# Shaping a minibinder against a DUF2441 protein

The target is a DUF2441 domain-containing protein from Erysipelotrichaceae, and the sequence used here may be just one domain of it.

Target sequence: MKLYHIDRSNQLKENKVIQLNKNFVNSDSEINNFFNSLFPSGISHHGEFYLNDYCTFPPSEICTYYLQHDINEIGIHATECYIELFRKAYYPHLPSRFTSLFALENIEDISLWPELTQSKYRIFEIEYTEKIYKFDASFIKAVVSQINGENNQTQISFCPITVLNEINKYLSGKLSDTPQPEILLPLPVTIGKEIYL

The site is a patch of helices and loops, with the target's I62, Y65 and Y66 toward one end, F49 and Y50 toward the other, and the acids D53, D70 and E73 nearby. An 84-residue minibinder meets it with two helices and their connecting loop.

Starting binder: GNKEKAEKIQRDLRLIAQHEKRKMEYNGYTEKQSVDMLINVLLYVAEGLIGDDEEKLAEIRKLLEEETVDDVLEYALDFVEENA

The predicted pose of the binder on its target:
Amino acid sequence: MKLYHIDRSNQLKENKVIQLNKNFVNSDSEINNFFNSLFPSGISHHGEFYLNDYCTFPPSEICTYYLQHDINEIGIHATECYIELFRKAYYPHLPSRFTSLFALENIEDISLWPELTQSKYRIFEIEYTEKIYKFDASFIKAVVSQINGENNQTQISFCPITVLNEINKYLSGKLSDTPQPEILLPLPVTIGKEIYL
Amino acid sequence: GNKEKAEKIQRDLRLIAQHEKRKMEYNGYTEKQSVDMLINVLLYVAEGLIGDDEEKLAEIRKLLEEETVDDVLEYALDFVEENA
Repeated sequence: MKLYHIDRSNQLKENKVIQLNKNFVNSDSEINNFFNSLFPSGISHHGEFYLNDYCTFPPSEICTYYLQHDINEIGIHATECYIELFRKAYYPHLPSRFTSLFALENIEDISLWPELTQSKYRIFEIEYTEKIYKFDASFIKAVVSQINGENNQTQISFCPITVLNEINKYLSGKLSDTPQPEILLPLPVTIGKEIYL
Repeated sequence: GNKEKAEKIQRDLRLIAQHEKRKMEYNGYTEKQSVDMLINVLLYVAEGLIGDDEEKLAEIRKLLEEETVDDVLEYALDFVEENA
């Protein structure tokens, strides 16, 4: 079947095989060993950001101020970690977001992803013949919203069990009333030709 | 001394700007969103250095709100050097 990947890297081209990678390095060997135990075959680009790049900041007053006001990023990182832990515990047969490429089943769904198209982007076809894993990203957005609060003021008013309930809905393949469908493709994946809308 | 204080603040500002740029690369943040965040950090730093001068702080925001993360960082580093 034909699927569609939204690329923001500007590094992809037709017939590139996107691979798992081990672009994770920590000076602490315990942390490296722990990473390798969790992802023995490596991670995706998505995994690189959330596992490598949550910055270590010095405990300065300025960095503390920044982290307290960067609540949206903290919520996204927390959500990604909750999904992976819950997946390993209850849905270990499903692909991890940290080892997968994201795709759309229907090209029309691109209109549901303003956060991917507000910057420069390219669209690639993927000819895919294996089992597809389809999810509703609206449940992830609901978790992030609960952790970050509903406005500019931080309002930590989530109950952990309600967060886990939303994650369970996502991983179960349930559809919300206003679904934002996404496909997870376990790496490696060969991309096809670029298309233009 | 003041030089050491300035260098520590500048180090922190570089780390924050680097993180904002990675948010743009990996999480689809727009330049405007990241610039707004970096300006907020700069105004916090500026208030610590020159006091709660509302007119001056508003002037800084207006000057930088249409710039890039790199331009805001460059301004911020110079501001710290001049006022620390």

Nothing here was assayed: all structures and effects on binding are a model's predictions. Each variant makes several swaps in the template, the best binder so far, and replaces it only by scoring above it.

## Helix 1 and the aromatic patch

The first variant, E20W, K23H and T30Q, is predicted to bind worse than the starting template. The binder's E20 had hydrogen-bonded to the target's Y66, and K23 had formed a salt bridge with the target's D70. Losing these links may matter, but the variant has no reliable pose to check.

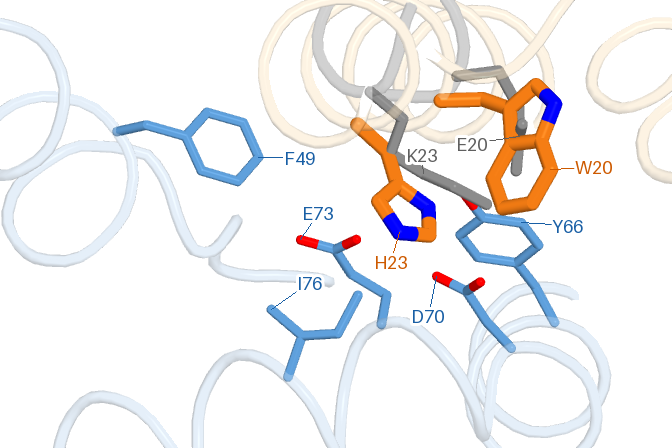
E20W and K23H overlaid on the earlier pose near the target's Y66, D70 and E73, with old side chains gray, new ones orange and target residues blue. These views use one predicted model apiece and draw its polar contacts as dashes; the description keeps to bonds found in a majority of the models.

R22L, Y29K and Y44W together score level with the template. On helix 1, L22 rests against the target's F49, where arginine lay against D53. On helix 2, W44 gives up a hydrogen bond to the target's E61 but adds packing on I62, perhaps an even trade. Loop position 29 only grazes the target either way.

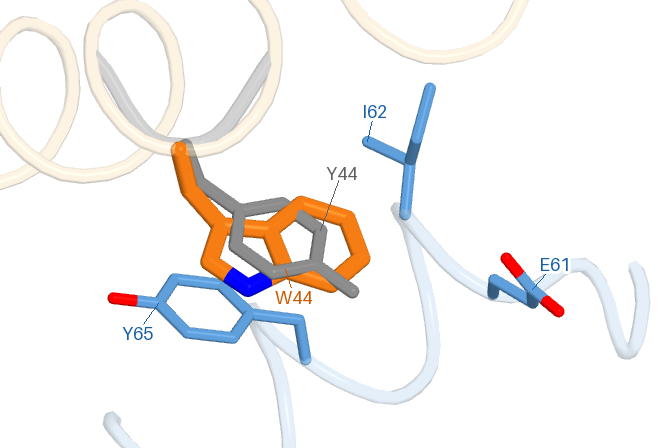
Y44W beside the target's E61, I62 and Y65, with the old binder overlaid on the new pose.

Combining L15M, I16W and M37L is predicted to destabilize the complex severely, and the model cannot place the binder with confidence. The binder's I16 had nestled against the target's C63 and Y66, and tryptophan may be too large there. M37L also alters a side chain that touched the target's Y66, so the blame could be shared.

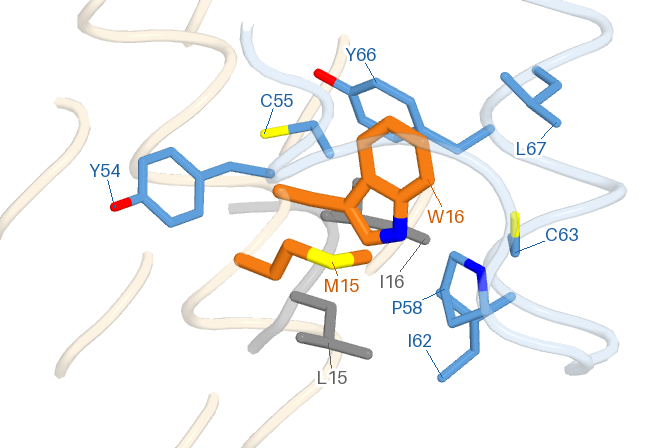
I16W and L15M near the target's P58, C63 and Y66.

## The loop and helix 2

With N27H, Q33R and M37F, predicted affinity is essentially unchanged. In the loop, H27 keeps asparagine's hydrogen bond to the target's E73 and loses the one to Y50, while its backbone bonds to R8. On helix 2, F37 merely brushes the target's H69 and D70, which methionine packed against, and R33 finds no lasting partner.

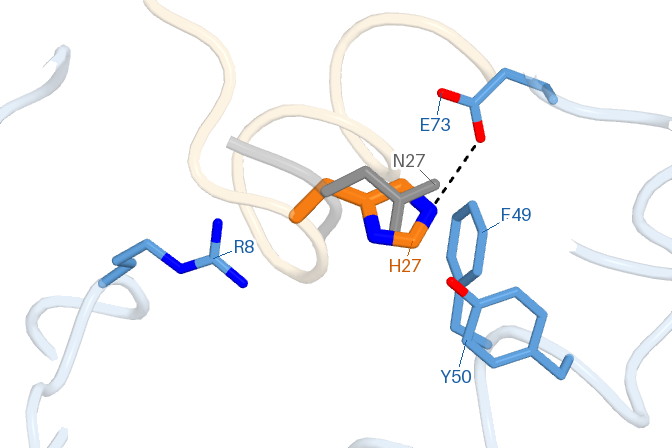
N27H among the target's R8, F49, Y50 and E73.

The set D12E, M37W and V41R scores far below the template and yields no dependable pose. The binder's V41 had sat against the target's Y65 and Y66, plausibly an awkward place for a long, charged arginine. The other swaps lengthen a hydrogen-bond partner of the target's S60 and add bulk beside H69, so the cause is unresolved.

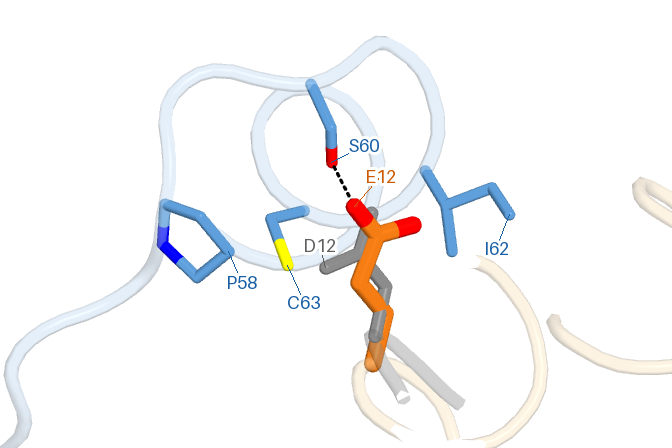
D12E near the target's S60, I62 and C63.

## Along the target's F57 and P58

L15M, Y29I and Q33N are expected to neither help nor hurt. The binder's M15 covers the target's F57 and P58 just as leucine did, while positions 29 and 33 lose only glancing contacts. Methionine thus looks acceptable at 15, which shifts suspicion for the earlier loss toward I16W or M37L.

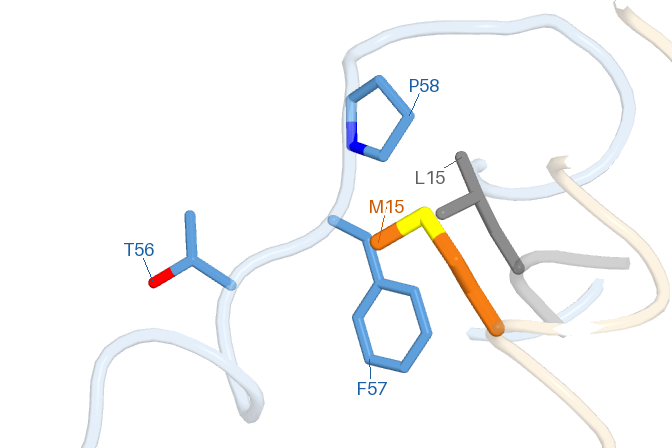
L15M alongside the target's T56, F57 and P58.

Next come R11M, D12K and H19M, which are predicted to stabilize the complex. M11 stays on the target's P58, and K12 exchanges a hydrogen bond to S60 for packing. At binder position 19, histidine touched the target's F57 and Y66, and methionine extends to F49, D53 and Y54 as well. A flexible, nonpolar chain filling this aromatic patch is a likely explanation, though no swap is isolated. This variant becomes the template.

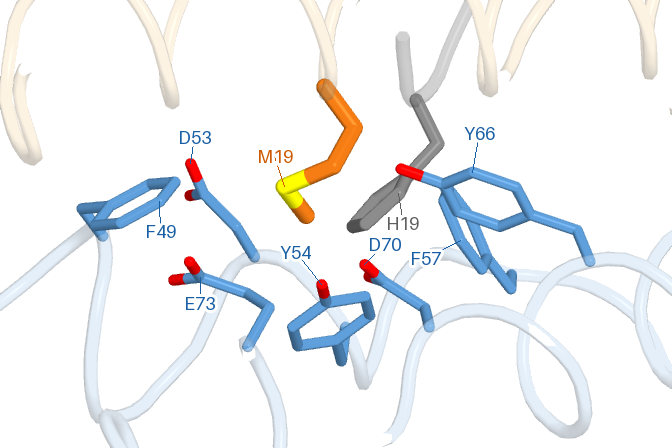
H19M amid the target's F49, D53, Y54, F57 and Y66.

Predicted affinity is lower with M19Q, E20L and Y44H. The binder's Q19 retains most of methionine's neighbors and hydrogen-bonds to the target's Y66, while L20 forfeits its bond to that tyrosine. H44 gains one to the target's E61 but leaves I62. A polar amide may suit the aromatic patch less well than methionine, which stays in the template.

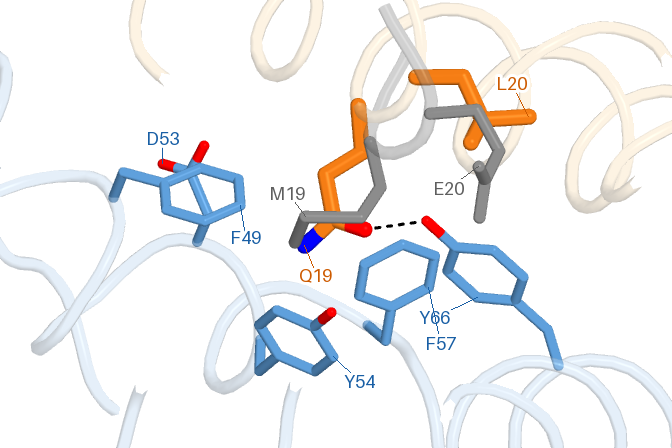
M19Q and E20L near the target's F49, Y54, F57 and Y66.

## Charges and packing at the ends of helix 1

R22F, K23I and Y29W are expected to hurt badly, and no trustworthy pose emerges. In the current template, R22 and K23 form salt bridges with the target's D53 and D70 respectively, and Y29 hydrogen-bonds to the target's N72 and E73. Replacing all of them with largely nonpolar groups probably leaves this acidic surface short of partners.

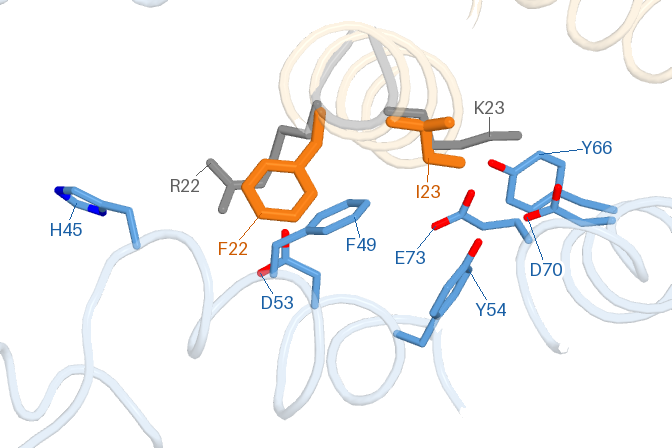
R22F and K23I overlaid on the earlier pose near the target's F49, D53 and D70.

A variant carrying K12R, I16F and V45K is predicted to bind much worse, and its placement is uncertain. The binder's K12 and V45 had both packed on the target's I62, and I16 on Y66. A charge at 45 or a ring at 16 could disrupt this nonpolar contact.

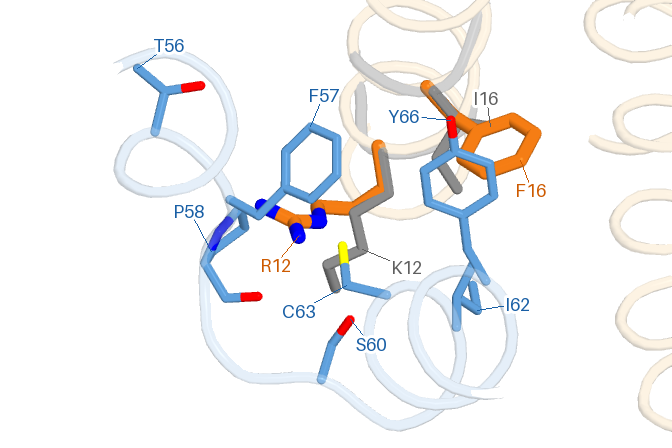
K12R and I16F overlaid on the earlier pose near the target's I62, C63 and Y66.

K12D, K23E and N27Y score far above the template. The restored D12 regains its hydrogen bond to the target's S60. E23 abandons the salt bridge and sits near the like charge of the target's D70, yet gains a hydrogen bond to Y54.

In the loop, asparagine had bonded to the target's Y50 and E73. Y27 instead packs against the target's F49, N72, E73 and H77, and hydrogen-bonds to Y54, H77 and the E73 backbone. A large ring with a polar tip seems well matched to this mixed pocket. The binder's R22 and Y26 also gain bonds to the target's backbone at H45 and H46, respectively. Credit belongs to the set, and all of it enters the template.

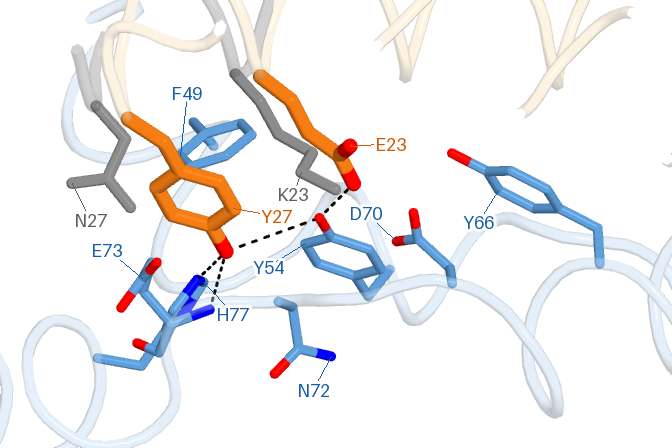
N27Y and K23E among the target's F49, Y54, D70, E73 and H77.

Applying I16L, E25L and Y44R is predicted to destabilize the complex greatly, leaving no credible pose. The binder's E25 had lain against the target's R8 and S9, and Y44 against E61 and Y65. Those swaps change charge, while I16L reshapes the contact with the target's C63 and Y66. The contacts cannot say which matters most.

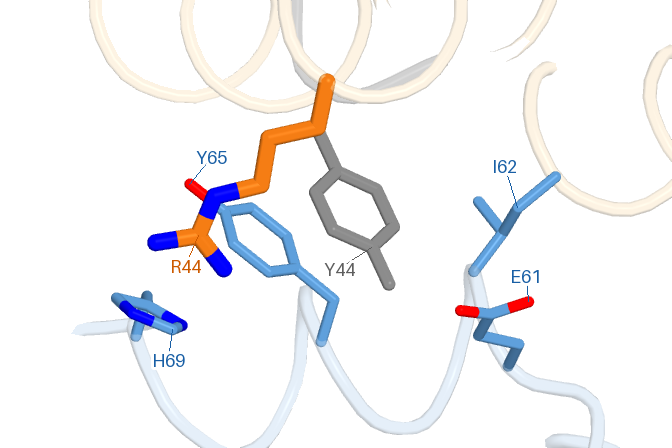
Y44R overlaid on the earlier pose near the target's E61, I62 and Y65.

## Around the target's F49, Y54 and E73

Predicted affinity is much lower for R22K, E23K and Y44I. K22 keeps a salt bridge to the target's D53 but loses arginine's links to E48 and the H45 backbone. K23 recovers the bridge to the target's D70 at the expense of the Y54 bond, and I44 loses the target's E61. Restoring that attractive charge pair does not appear to offset the other changes.

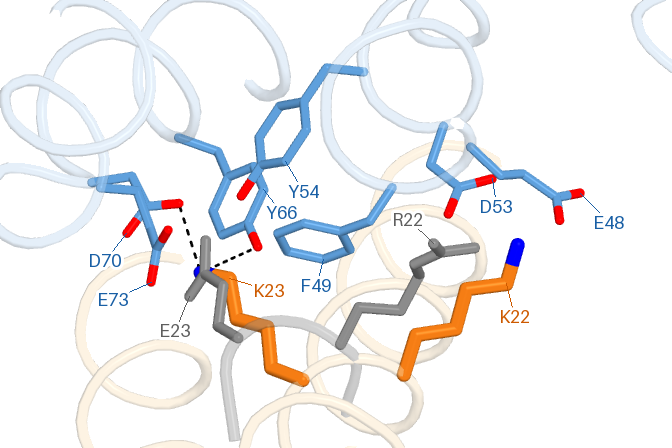
E23K and R22K near the target's E48, D53, Y54 and D70.

The trio L15W, Y27H and G28S is expected to hurt substantially. W15 adds contact with the target's T56, but H27 only skims the pocket tyrosine filled, and S28 loses glycine's backbone bond to the target's Q118. Histidine was tolerated in place of asparagine earlier, but it probably lacks the reach to replace tyrosine.

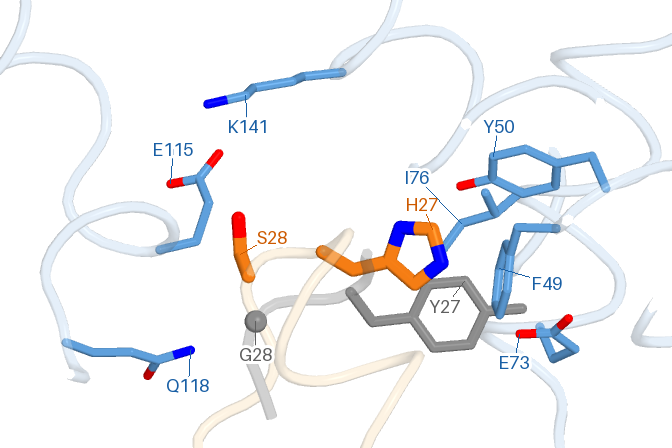
Y27H and G28S near the target's F49, Y50, E73 and Q118.

I16P, R22Y and M37L score well below the template, with no convincing pose. Proline lacks the backbone NH that a helix relies on and may distort helix 1 where it meets the target's C63 and Y66. Tyrosine at 22 also cannot reproduce arginine's salt bridges to the target's E48 and D53.

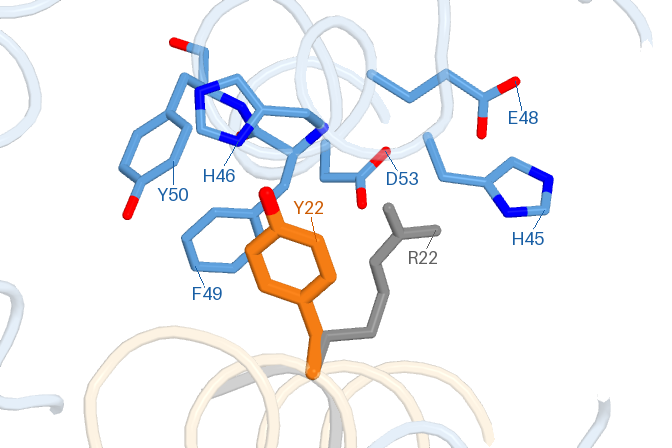
R22Y overlaid on the earlier pose near the target's H45, E48 and D53.

With E23K, Y27L and Y44F, the binder is predicted to bind far worse. L27 touches only the target's F49, and K23 again trades the target's Y54 for D70 and Y66. F44 still packs on the target's E61 and Y65 but has no hydroxyl for bonding. Nonpolar contact alone seems insufficient at 27, though the other swaps may contribute.

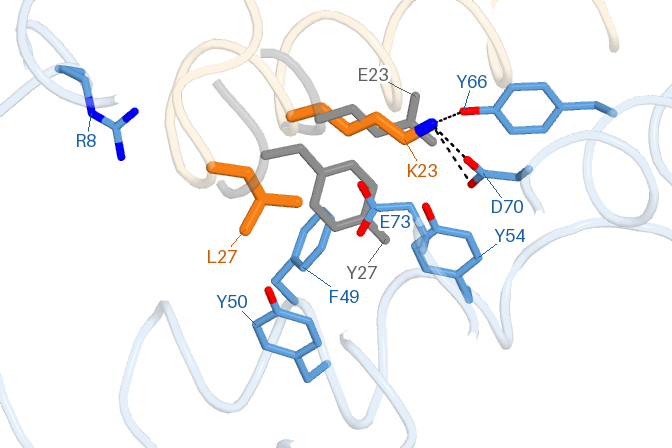
Y27L and E23K near the target's F49, Y54, D70 and E73.

E20A, Y27Q and Y29R are predicted to destabilize the complex markedly. A20 loses the target's Y66, and Q27 packs on F49 and Y50 without tyrosine's hydrogen bonds. R29 forms a salt bridge with the target's E73, replacing hydrogen bonds to E73 and the I71 backbone. As with the other replacements of Y27, the binder's R22 and Y26 lose hold on the target's backbone at least in part, suggesting that these contacts support one another.

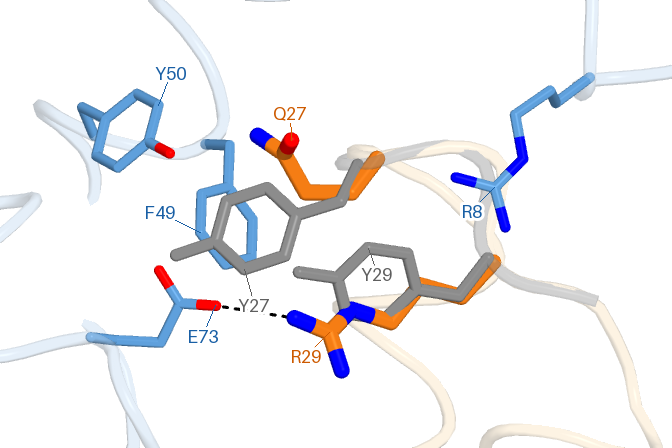
Y27Q and Y29R near the target's F49, Y50 and E73, with the old binder overlaid on the new pose.

## What this target wants

The best design carries R11M, H19M, K23E and N27Y, with position 12 back at aspartate. It is predicted to bind far better than the start, with a confidently modelled interface.

Final binder: GNKEKAEKIQMDLRLIAQMEKREMEYYGYTEKQSVDMLINVLLYVAEGLIGDDEEKLAEIRKLLEEETVDDVLEYALDFVEENA

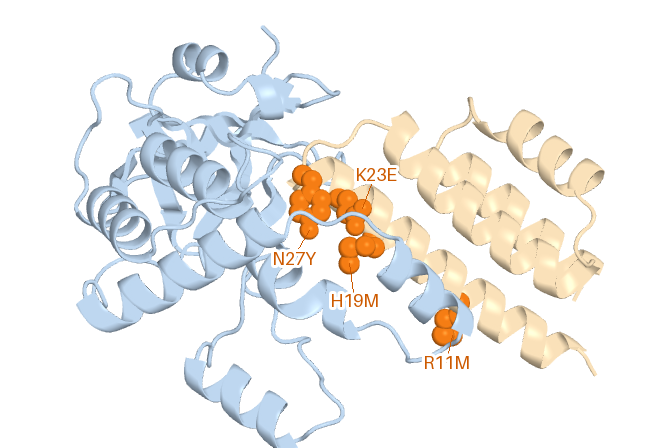
The final complex, with the target pale blue, the binder pale orange and side chains that differ from the start shown as orange spheres.

The predictions favor flexible, nonpolar methionine at binder position 19, among the target's aromatic rings, and tyrosine at 27, reaching the target's Y54, E73 and H77. Around these, they favor R22 facing the target's E48 and D53, E20 bonding to Y66, and E23 bonding to Y54 despite nearby D70. At the other end, the binder's D12 bonds to the target's S60, while compact I16, V41 and V45 cover the target's surface from I62 to Y66. An aromatic ring at 44 adds packing on the target's Y65.

The predictions disfavor replacing I16, shrinking Y27, putting positive charge at 41 or 45, and making both 22 and 23 nonpolar. Because the swaps always came in groups, each of these preferences is an inference.